# Changes to a minibinder against 3-deoxy-7-phosphoheptulonate synthase

The target was 3-deoxy-7-phosphoheptulonate synthase from Methylobacterium.

Target sequence: MADVGMIIMVEKDKRADIQNVAKSLEEKGLHIQETIPRFRTIVGTSDSGLIGTFKSVAGVETVRPQATFQLPDMDEKVPQ

Starting binder: SVRARKRRLRRIVRRFLREMRRLGLADAGPYAFAPPIYRDLMEEPDLSLDAVREFARWADAILARYRRQLAQ

Backbone model:
């Protein structure tokens, strides 16, 4: 299983609907770990190939990896 | 006071971003999310102490998680 951590920001005018946005993301493959309504933030894990899919969900403003923790010598393209 | 809470929030956010940069995590999602969260909170007419404390807990939990992962 090649799941990566995801952190997703919900649009400001959709904050009241954050649980519905979270449900849509879960249906599309996000394994939700935490929802933080005050910060418009949904945290979870998913296949890395789903970033584009999550960006298309109504109410989603931003999708980012939580972090890419690799052994330092495995990713020569990432600034340290 | 609201002014004191805003000053406290600014200090917490600046410290969080500085620590994330020190750990090499400037491209991580929480780093990118802290500024818009900060802006939202600063725009509230009455920034509550609970909001400031919730951000501090969130930031501390994130840094603790990354430090544990980097130690592995």
């Amino acid at each position: 299983m090649a799941d990566v951590g995801m952190i997703i920001m919900v649009e400001k005018d959709k904050r009241a609907d954050i649980q519905n946005v979270a449900k849509s993301l879960e249906e599309k493959g996000l394994h939700i770990q935490e929802t933080i309504p005050r910060f418009r933030t949904i945290v979870g894990t998913s296949d890395s190939g789903l970033i584009g899919t999550f960006k298309s969900v109504a109410g989603v403003e931003t999708v980012r990896p939580q972090a890419t923790f690799q052994l330092p010598d495995m990713d020569e393209k990432v600034p340290q | 006071s609201v002014r004191a809470r805003k000053r406290r929030l600014r200090r917490i956010v600046r410290r969080f971003l500085r620590e994330m940069r020190r750990l090499g995590l400037a491209d991580a999602g929480p780093y990118a999310f802290a500024p818009p969260i900060y802006r939202d909170l600063m725009e509230e007419p009455d920034l509550s102490l609970d909001a400031v404390r919730e951000f501090a807990r969130w930031a501390d939990a994130i840094l603790a998680r990354y430090r544990r992962q980097l130690a592995q």

All structures and binding outcomes described here came from computation, not from experiment.

## Trial 1: F33V

With F33V, computed binding went up. Phe33, in the binder's second helix, had spread across target Ile7, Ile8, Met9, Thr41, Thr62 and Arg64, whereas valine reached only Ile7 and Met9. Binder Ala32 gained packing against target Arg64, although binder Pro30 and Ile37 lost contact with Ile7 and Met9, respectively. The smaller hydrophobic side chain may have let the helix sit more comfortably on the target's strands. This variant became the working design.

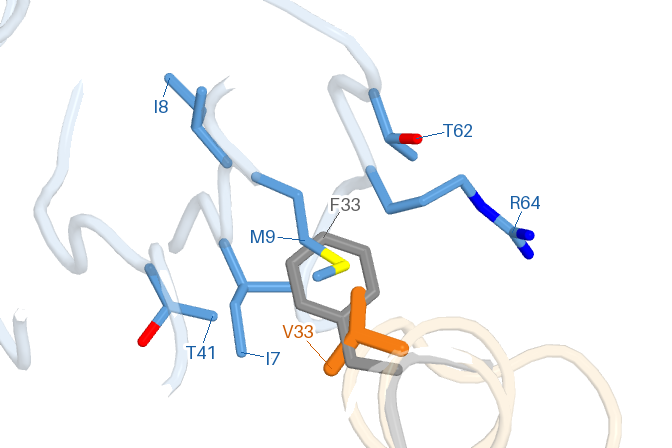
F33V near target Ile7, Met9 and Arg64, with the old side chain in gray, the new one in orange and target residues in blue. In every panel, a dashed line is a polar contact in that particular model; a bond that most other predictions lack is treated as absent in the text.

## Trial 2: L41F+L70F

L41F+L70F ranked far lower than the working design and was discarded. Binder position 41 packed against target Arg38 with either side chain, and position 70 had no stable partner in either model. The binder shifted, however, losing hydrogen bonds to target Arg64, Pro65 and Gln66. One or both of the bulkier rings may have displaced it.

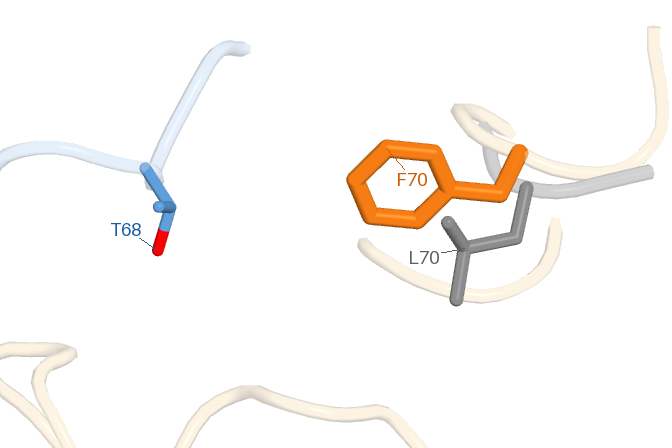
L70F near target Thr68, with the old binder superimposed on the new pose.

## Trial 3: A32T+E54N

Computed binding went down sharply with A32T+E54N, and neither change was kept. Binder Ala32 had rested against target Arg64, while binder Glu54, in the third helix, had packed against target Arg38 and Phe39 and formed a salt bridge with Arg38. The variant could not be placed reliably, so crowding by threonine and loss of the negative charge remained only possible causes.

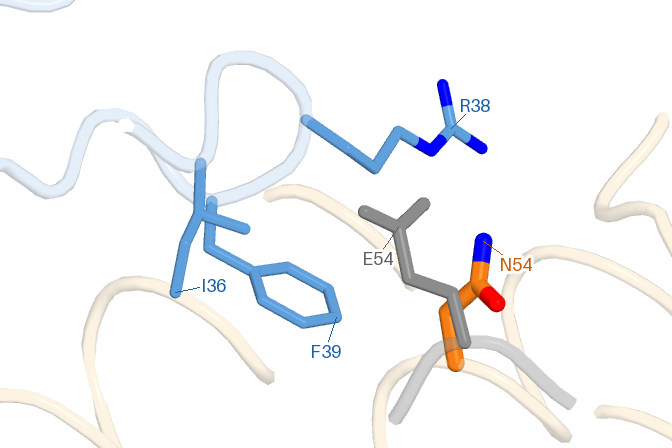
E54N beside target Ile36, Arg38 and Phe39.

## Trial 4: D27L+A28Q

D27L+A28Q was far inferior by the score and was set aside. In the loop before the binder's second helix, Asp27 had formed a backbone hydrogen bond with target Arg64, and Ala28 had grazed target Arg64 through Ala67. The new model gave no trustworthy placement, though larger side chains may have been hard to fit so near the target.

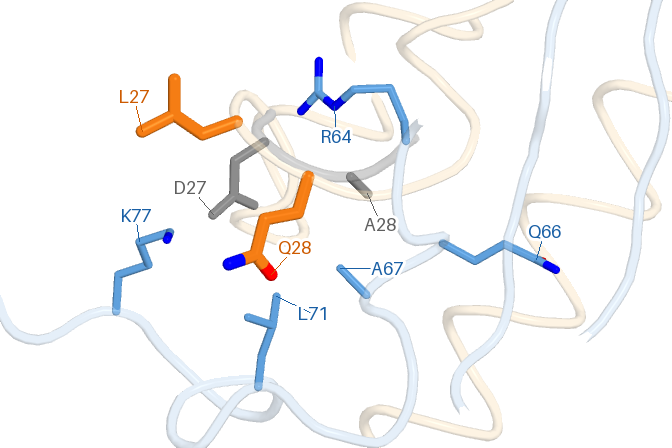
D27L+A28Q superimposed on the earlier pose, near target Arg64, Gln66 and Ala67.

## Trial 5: P35R+P36Q

P35R+P36Q ranked higher and entered the working design. Binder Gln36 preserved the proline's packing against target Met9, and binder Arg35, at a previously unengaged position, brushed target Gln80. The binder shifted, and its Asp27 lost the hydrogen bond to target Arg64. These contacts explained little. Because proline lacks the amide hydrogen needed for helical hydrogen bonds, the replacements may instead have steadied the second helix.

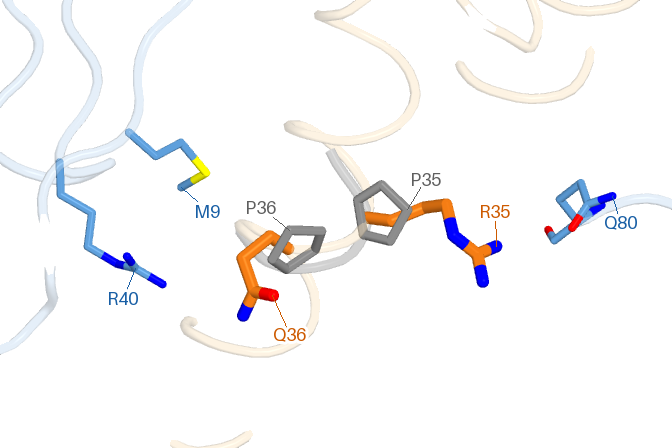
P35R+P36Q near target Met9, Arg40 and Gln80, with the old binder superimposed on the new pose.

## Trial 6: F55W

F55W sent computed binding down and was not retained. Both aromatic side chains, on the binder's third helix, packed against target Phe39, so the contacts did not account for the decline. The larger indole ring may simply have fitted less well.

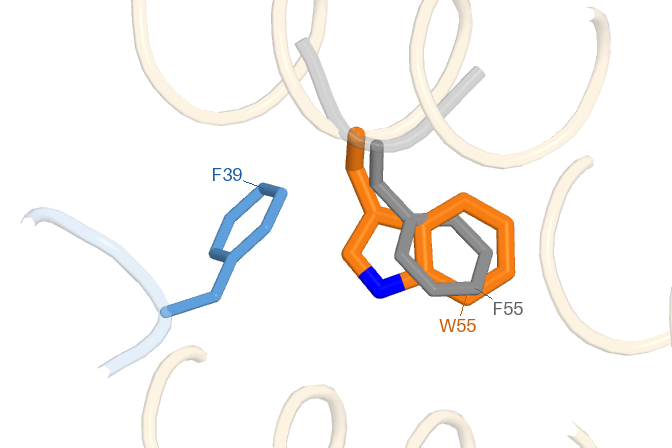
F55W beside target Phe39.

## Trial 7: D27S+S48W

The D27S+S48W variant ranked far lower and was dropped. In the binder's loops, Ser27 only skimmed target Thr68, against which aspartate had packed, and Trp48 lost serine's faint contact with target Arg38. Binder Ala51 and Trp58 also came away from target Arg38 and Phe39, respectively, suggesting that the third helix had been disturbed.

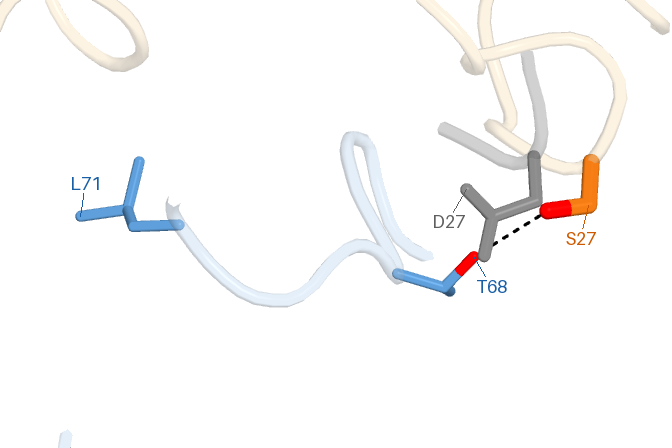
D27S near target Thr68 and Leu71.

## Trial 8: E54V

By the score, E54V was inferior, so glutamate stayed. Binder Val54 still packed against target Phe39 but lost both the packing and the salt bridge with target Arg38. Binder Glu44 paired with that arginine instead, while binder Ala51 and Trp58 lost their packing against the target. Glutamate's length and charge probably helped to hold the third helix in place.

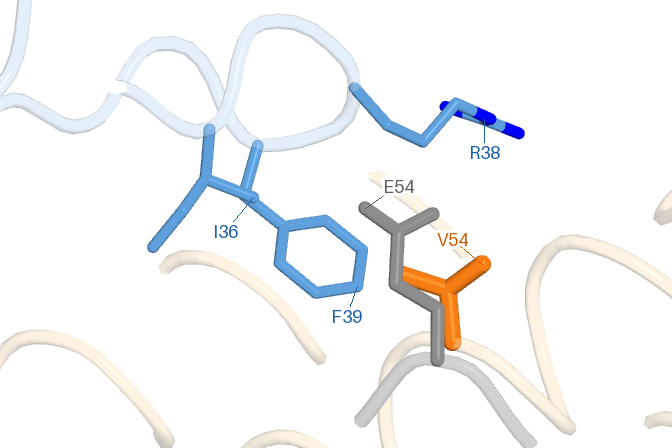
E54V beside target Ile36, Arg38 and Phe39.

## Trial 9: L17T+E43M

L17T+E43M left computed binding about the same and was not adopted. The binder lost a marginal contact from Leu17, in its first helix, to target Gln80, along with the salt bridge from its Glu43 to target Lys12. That bridge appeared dispensable, perhaps because binder Asp40 also paired with the lysine.

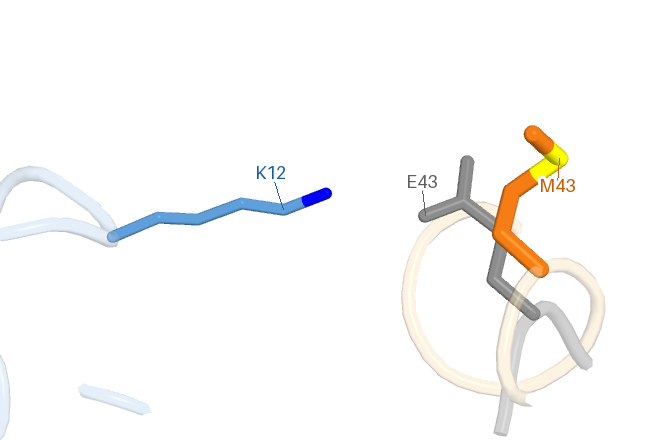
E43M near target Lys12.

## Trial 10: A28V+A51Q

A28V+A51Q drove computed binding far down, and both alanines were retained. Binder Ala28 had lightly touched target Pro65, Gln66 and Thr68, and binder Ala51 had packed against target Arg38. No dependable arrangement emerged for the variant. Either site may have lacked room for a larger side chain.

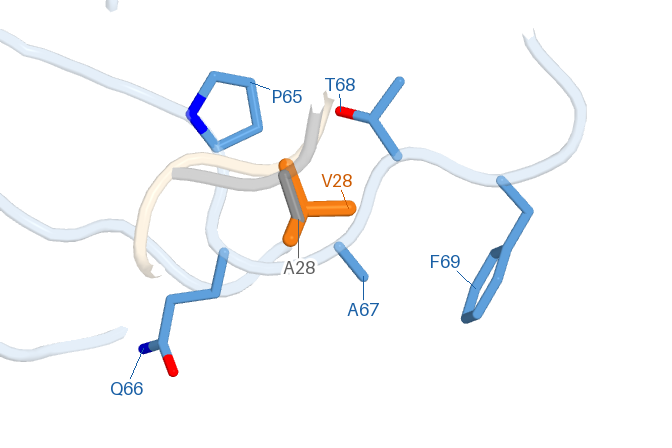
A28V superimposed on the earlier pose, beside target Pro65 through Phe69.

## Trial 11: L17H+V33Y

L17H+V33Y ranked far lower, leaving the working design unchanged. Binder His17 lost leucine's light contact with target Gln80. Binder Tyr33 kept valine's packing against target Ile7 and Met9, reached target Arg64, and hydrogen-bonded to target Thr62 and the Ile7 backbone. These richer contacts did not explain the decline, which could have come from either change.

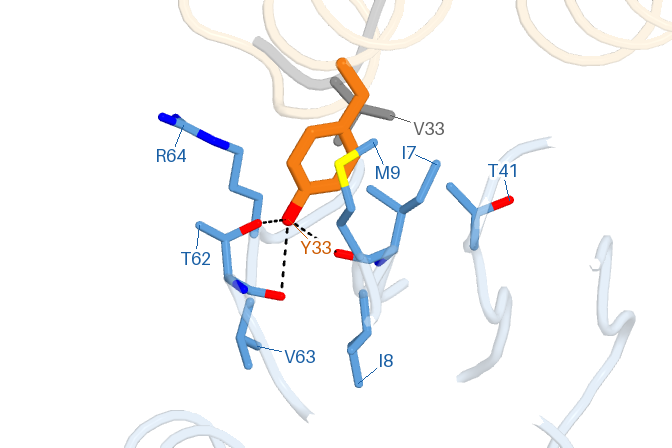
V33Y among target Ile7, Met9, Thr62 and Arg64.

## Trial 12: R21M+A51L

R21M+A51L proved far inferior by the score and was discarded. Binder Arg21, in the first helix, had only grazed target Gln80, whereas binder Ala51 had sat against target Arg38. The variant's position on the target was uncertain. Crowding at binder position 51 would fit both this result and trial 10, but that position was never changed alone.

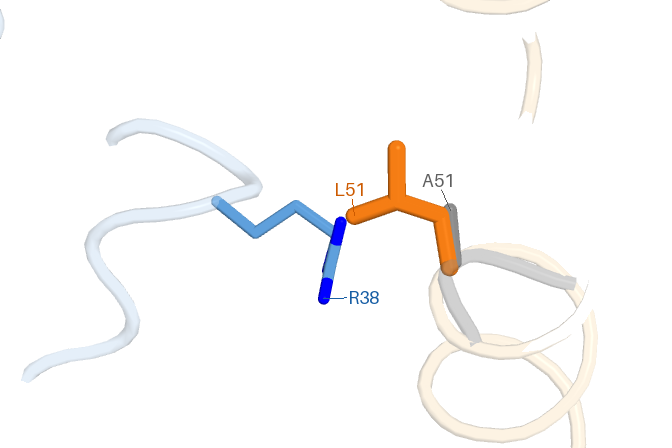
A51L superimposed on the earlier pose, beside target Arg38.

## Trial 13: A28Q+E43L

Computed binding went down steeply with A28Q+E43L, which was not kept. Where alanine had made only glancing contacts, binder Gln28 packed against target Ala67 and hydrogen-bonded to its backbone. Binder Leu43 could not form the salt bridge to target Lys12, the binder moved, and its Trp58 left target Phe39. Since losing that bridge had been tolerated in trial 9, displacement by glutamine seemed the likelier cause.

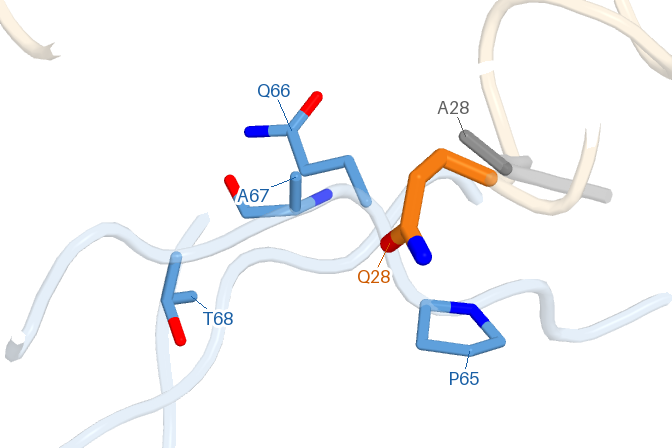
A28Q beside target Pro65, Gln66, Ala67 and Thr68.

## Trial 14: D27E+P30D

D27E+P30D was superior by the score and was carried forward. Binder Pro30, early in the second helix, had packed against target Ile7 and Gln66 in the working design; aspartate kept the Gln66 packing and added a hydrogen bond to it. Binder Glu27 gave up the contact with target Thr68, and binder Tyr66 gained a hydrogen bond to the backbone of target Ala67. A carboxylate suits both a glutamine partner and the start of a helix, which may have helped, although the two changes were not separated.

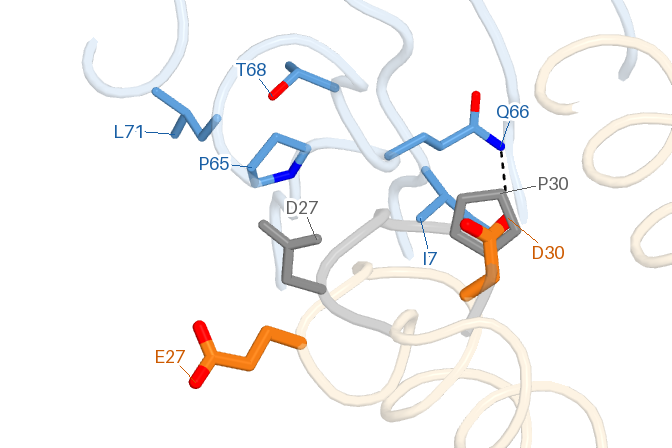
D27E+P30D near target Ile7, Gln66 and Thr68.

## Trial 15: V33Y

V33Y alone ranked about level with the working design, and valine was retained. Binder Tyr33 kept the contacts with target Ile7 and Met9 and added packing and a hydrogen bond with target Thr41. Binder Asp30, Gln36 and Ile37 gained contacts with target Ile7, Glu61 and Met9, respectively, but binder Trp58 lost target Phe39, possibly offsetting the gains. The result cast suspicion on L17H in trial 11, though the working design had since changed.

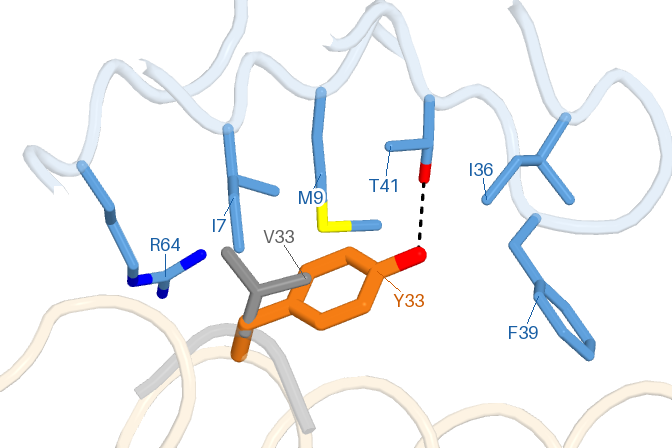
V33Y among target Ile7, Met9, Phe39 and Thr41.

## Trial 16: Q36F

With Q36F, computed binding went far down, so glutamine stayed. Binder Gln36 had packed against target Met9, and the variant yielded no reliable complex. A rigid, nonpolar ring may have been ill suited to a site near the charged target residues Arg40 and Glu61.

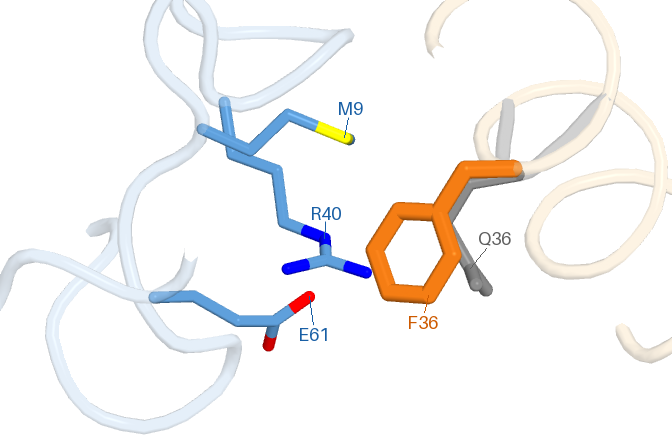
Q36F superimposed on the earlier pose, near target Met9, Arg40 and Glu61.

## Trial 17: I37L+R65H

I37L+R65H ranked lower and was set aside. Binder Leu37, in the second helix, kept isoleucine's packing against target Phe39 and also reached target Met9. Binder His65, in the third helix, lost arginine's slight contact with target Gln66. Neither difference clearly explained the result.

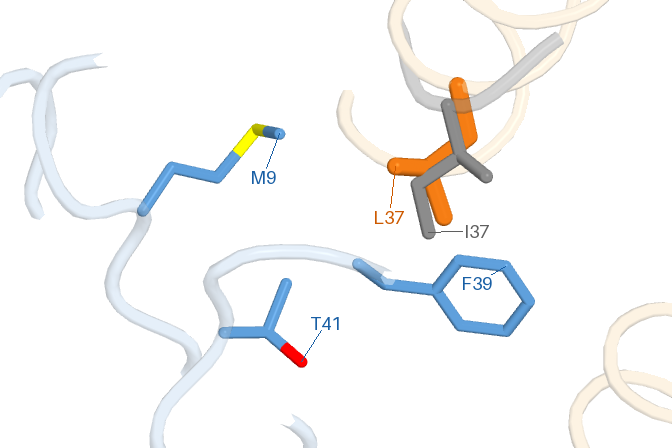
I37L beside target Met9, Phe39 and Thr41.

## Final design: D27E+P30D+F33V+P35R+P36Q

The best design came from trial 14 and included the changes from trials 1 and 5. It ranked far higher than the starting binder, and its interface was predicted with confidence.

Final sequence: SVRARKRRLRRIVRRFLREMRRLGLAEAGDYAVARQIYRDLMEEPDLSLDAVREFARWADAILARYRRQLAQ

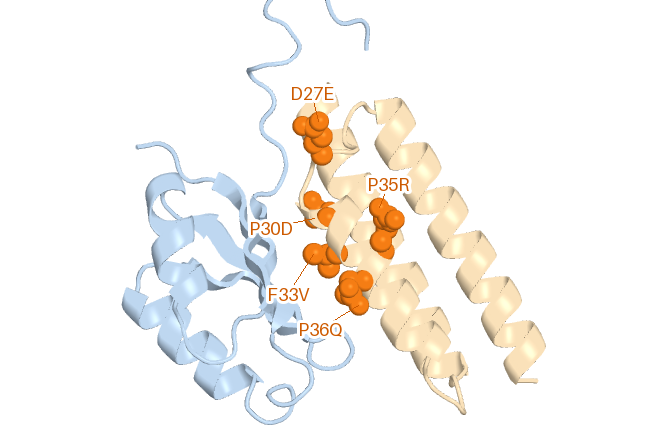
The final complex, with the target in pale blue, the binder in pale orange and the side chains changed from the start as orange spheres.

The predictions favored a binder whose second and third helices covered the target's exposed hydrophobic residues. Binder Val33 lay on target Ile7 and Met9, binder Ile37, Phe55 and Trp58 gathered around target Phe39, and binder Tyr66, Gln69 and Leu70 met target Phe69. Valine sufficed at binder position 33, where tyrosine added contacts without improving the rank. Phenylalanine was preferred to tryptophan at position 55, and flexible, polar glutamine to phenylalanine at 36.

Around this core, the favored design set acidic side chains against the target's basic ones: binder Glu54 against target Arg38, and binder Asp40 against target Lys12 and Arg40. Binder Glu43 appeared less important. Binder Gly29 and Tyr66 hydrogen-bonded to the target backbone at Pro65 and Ala67, and binder Asp30 to target Gln66.

On the evidence of paired changes only, the predictions also favored polar replacements for the binder's second-helix prolines and small residues at its positions 28, 32 and 51. The changes to avoid were those that added bulk at these close approaches or removed the acidic side chain at position 54.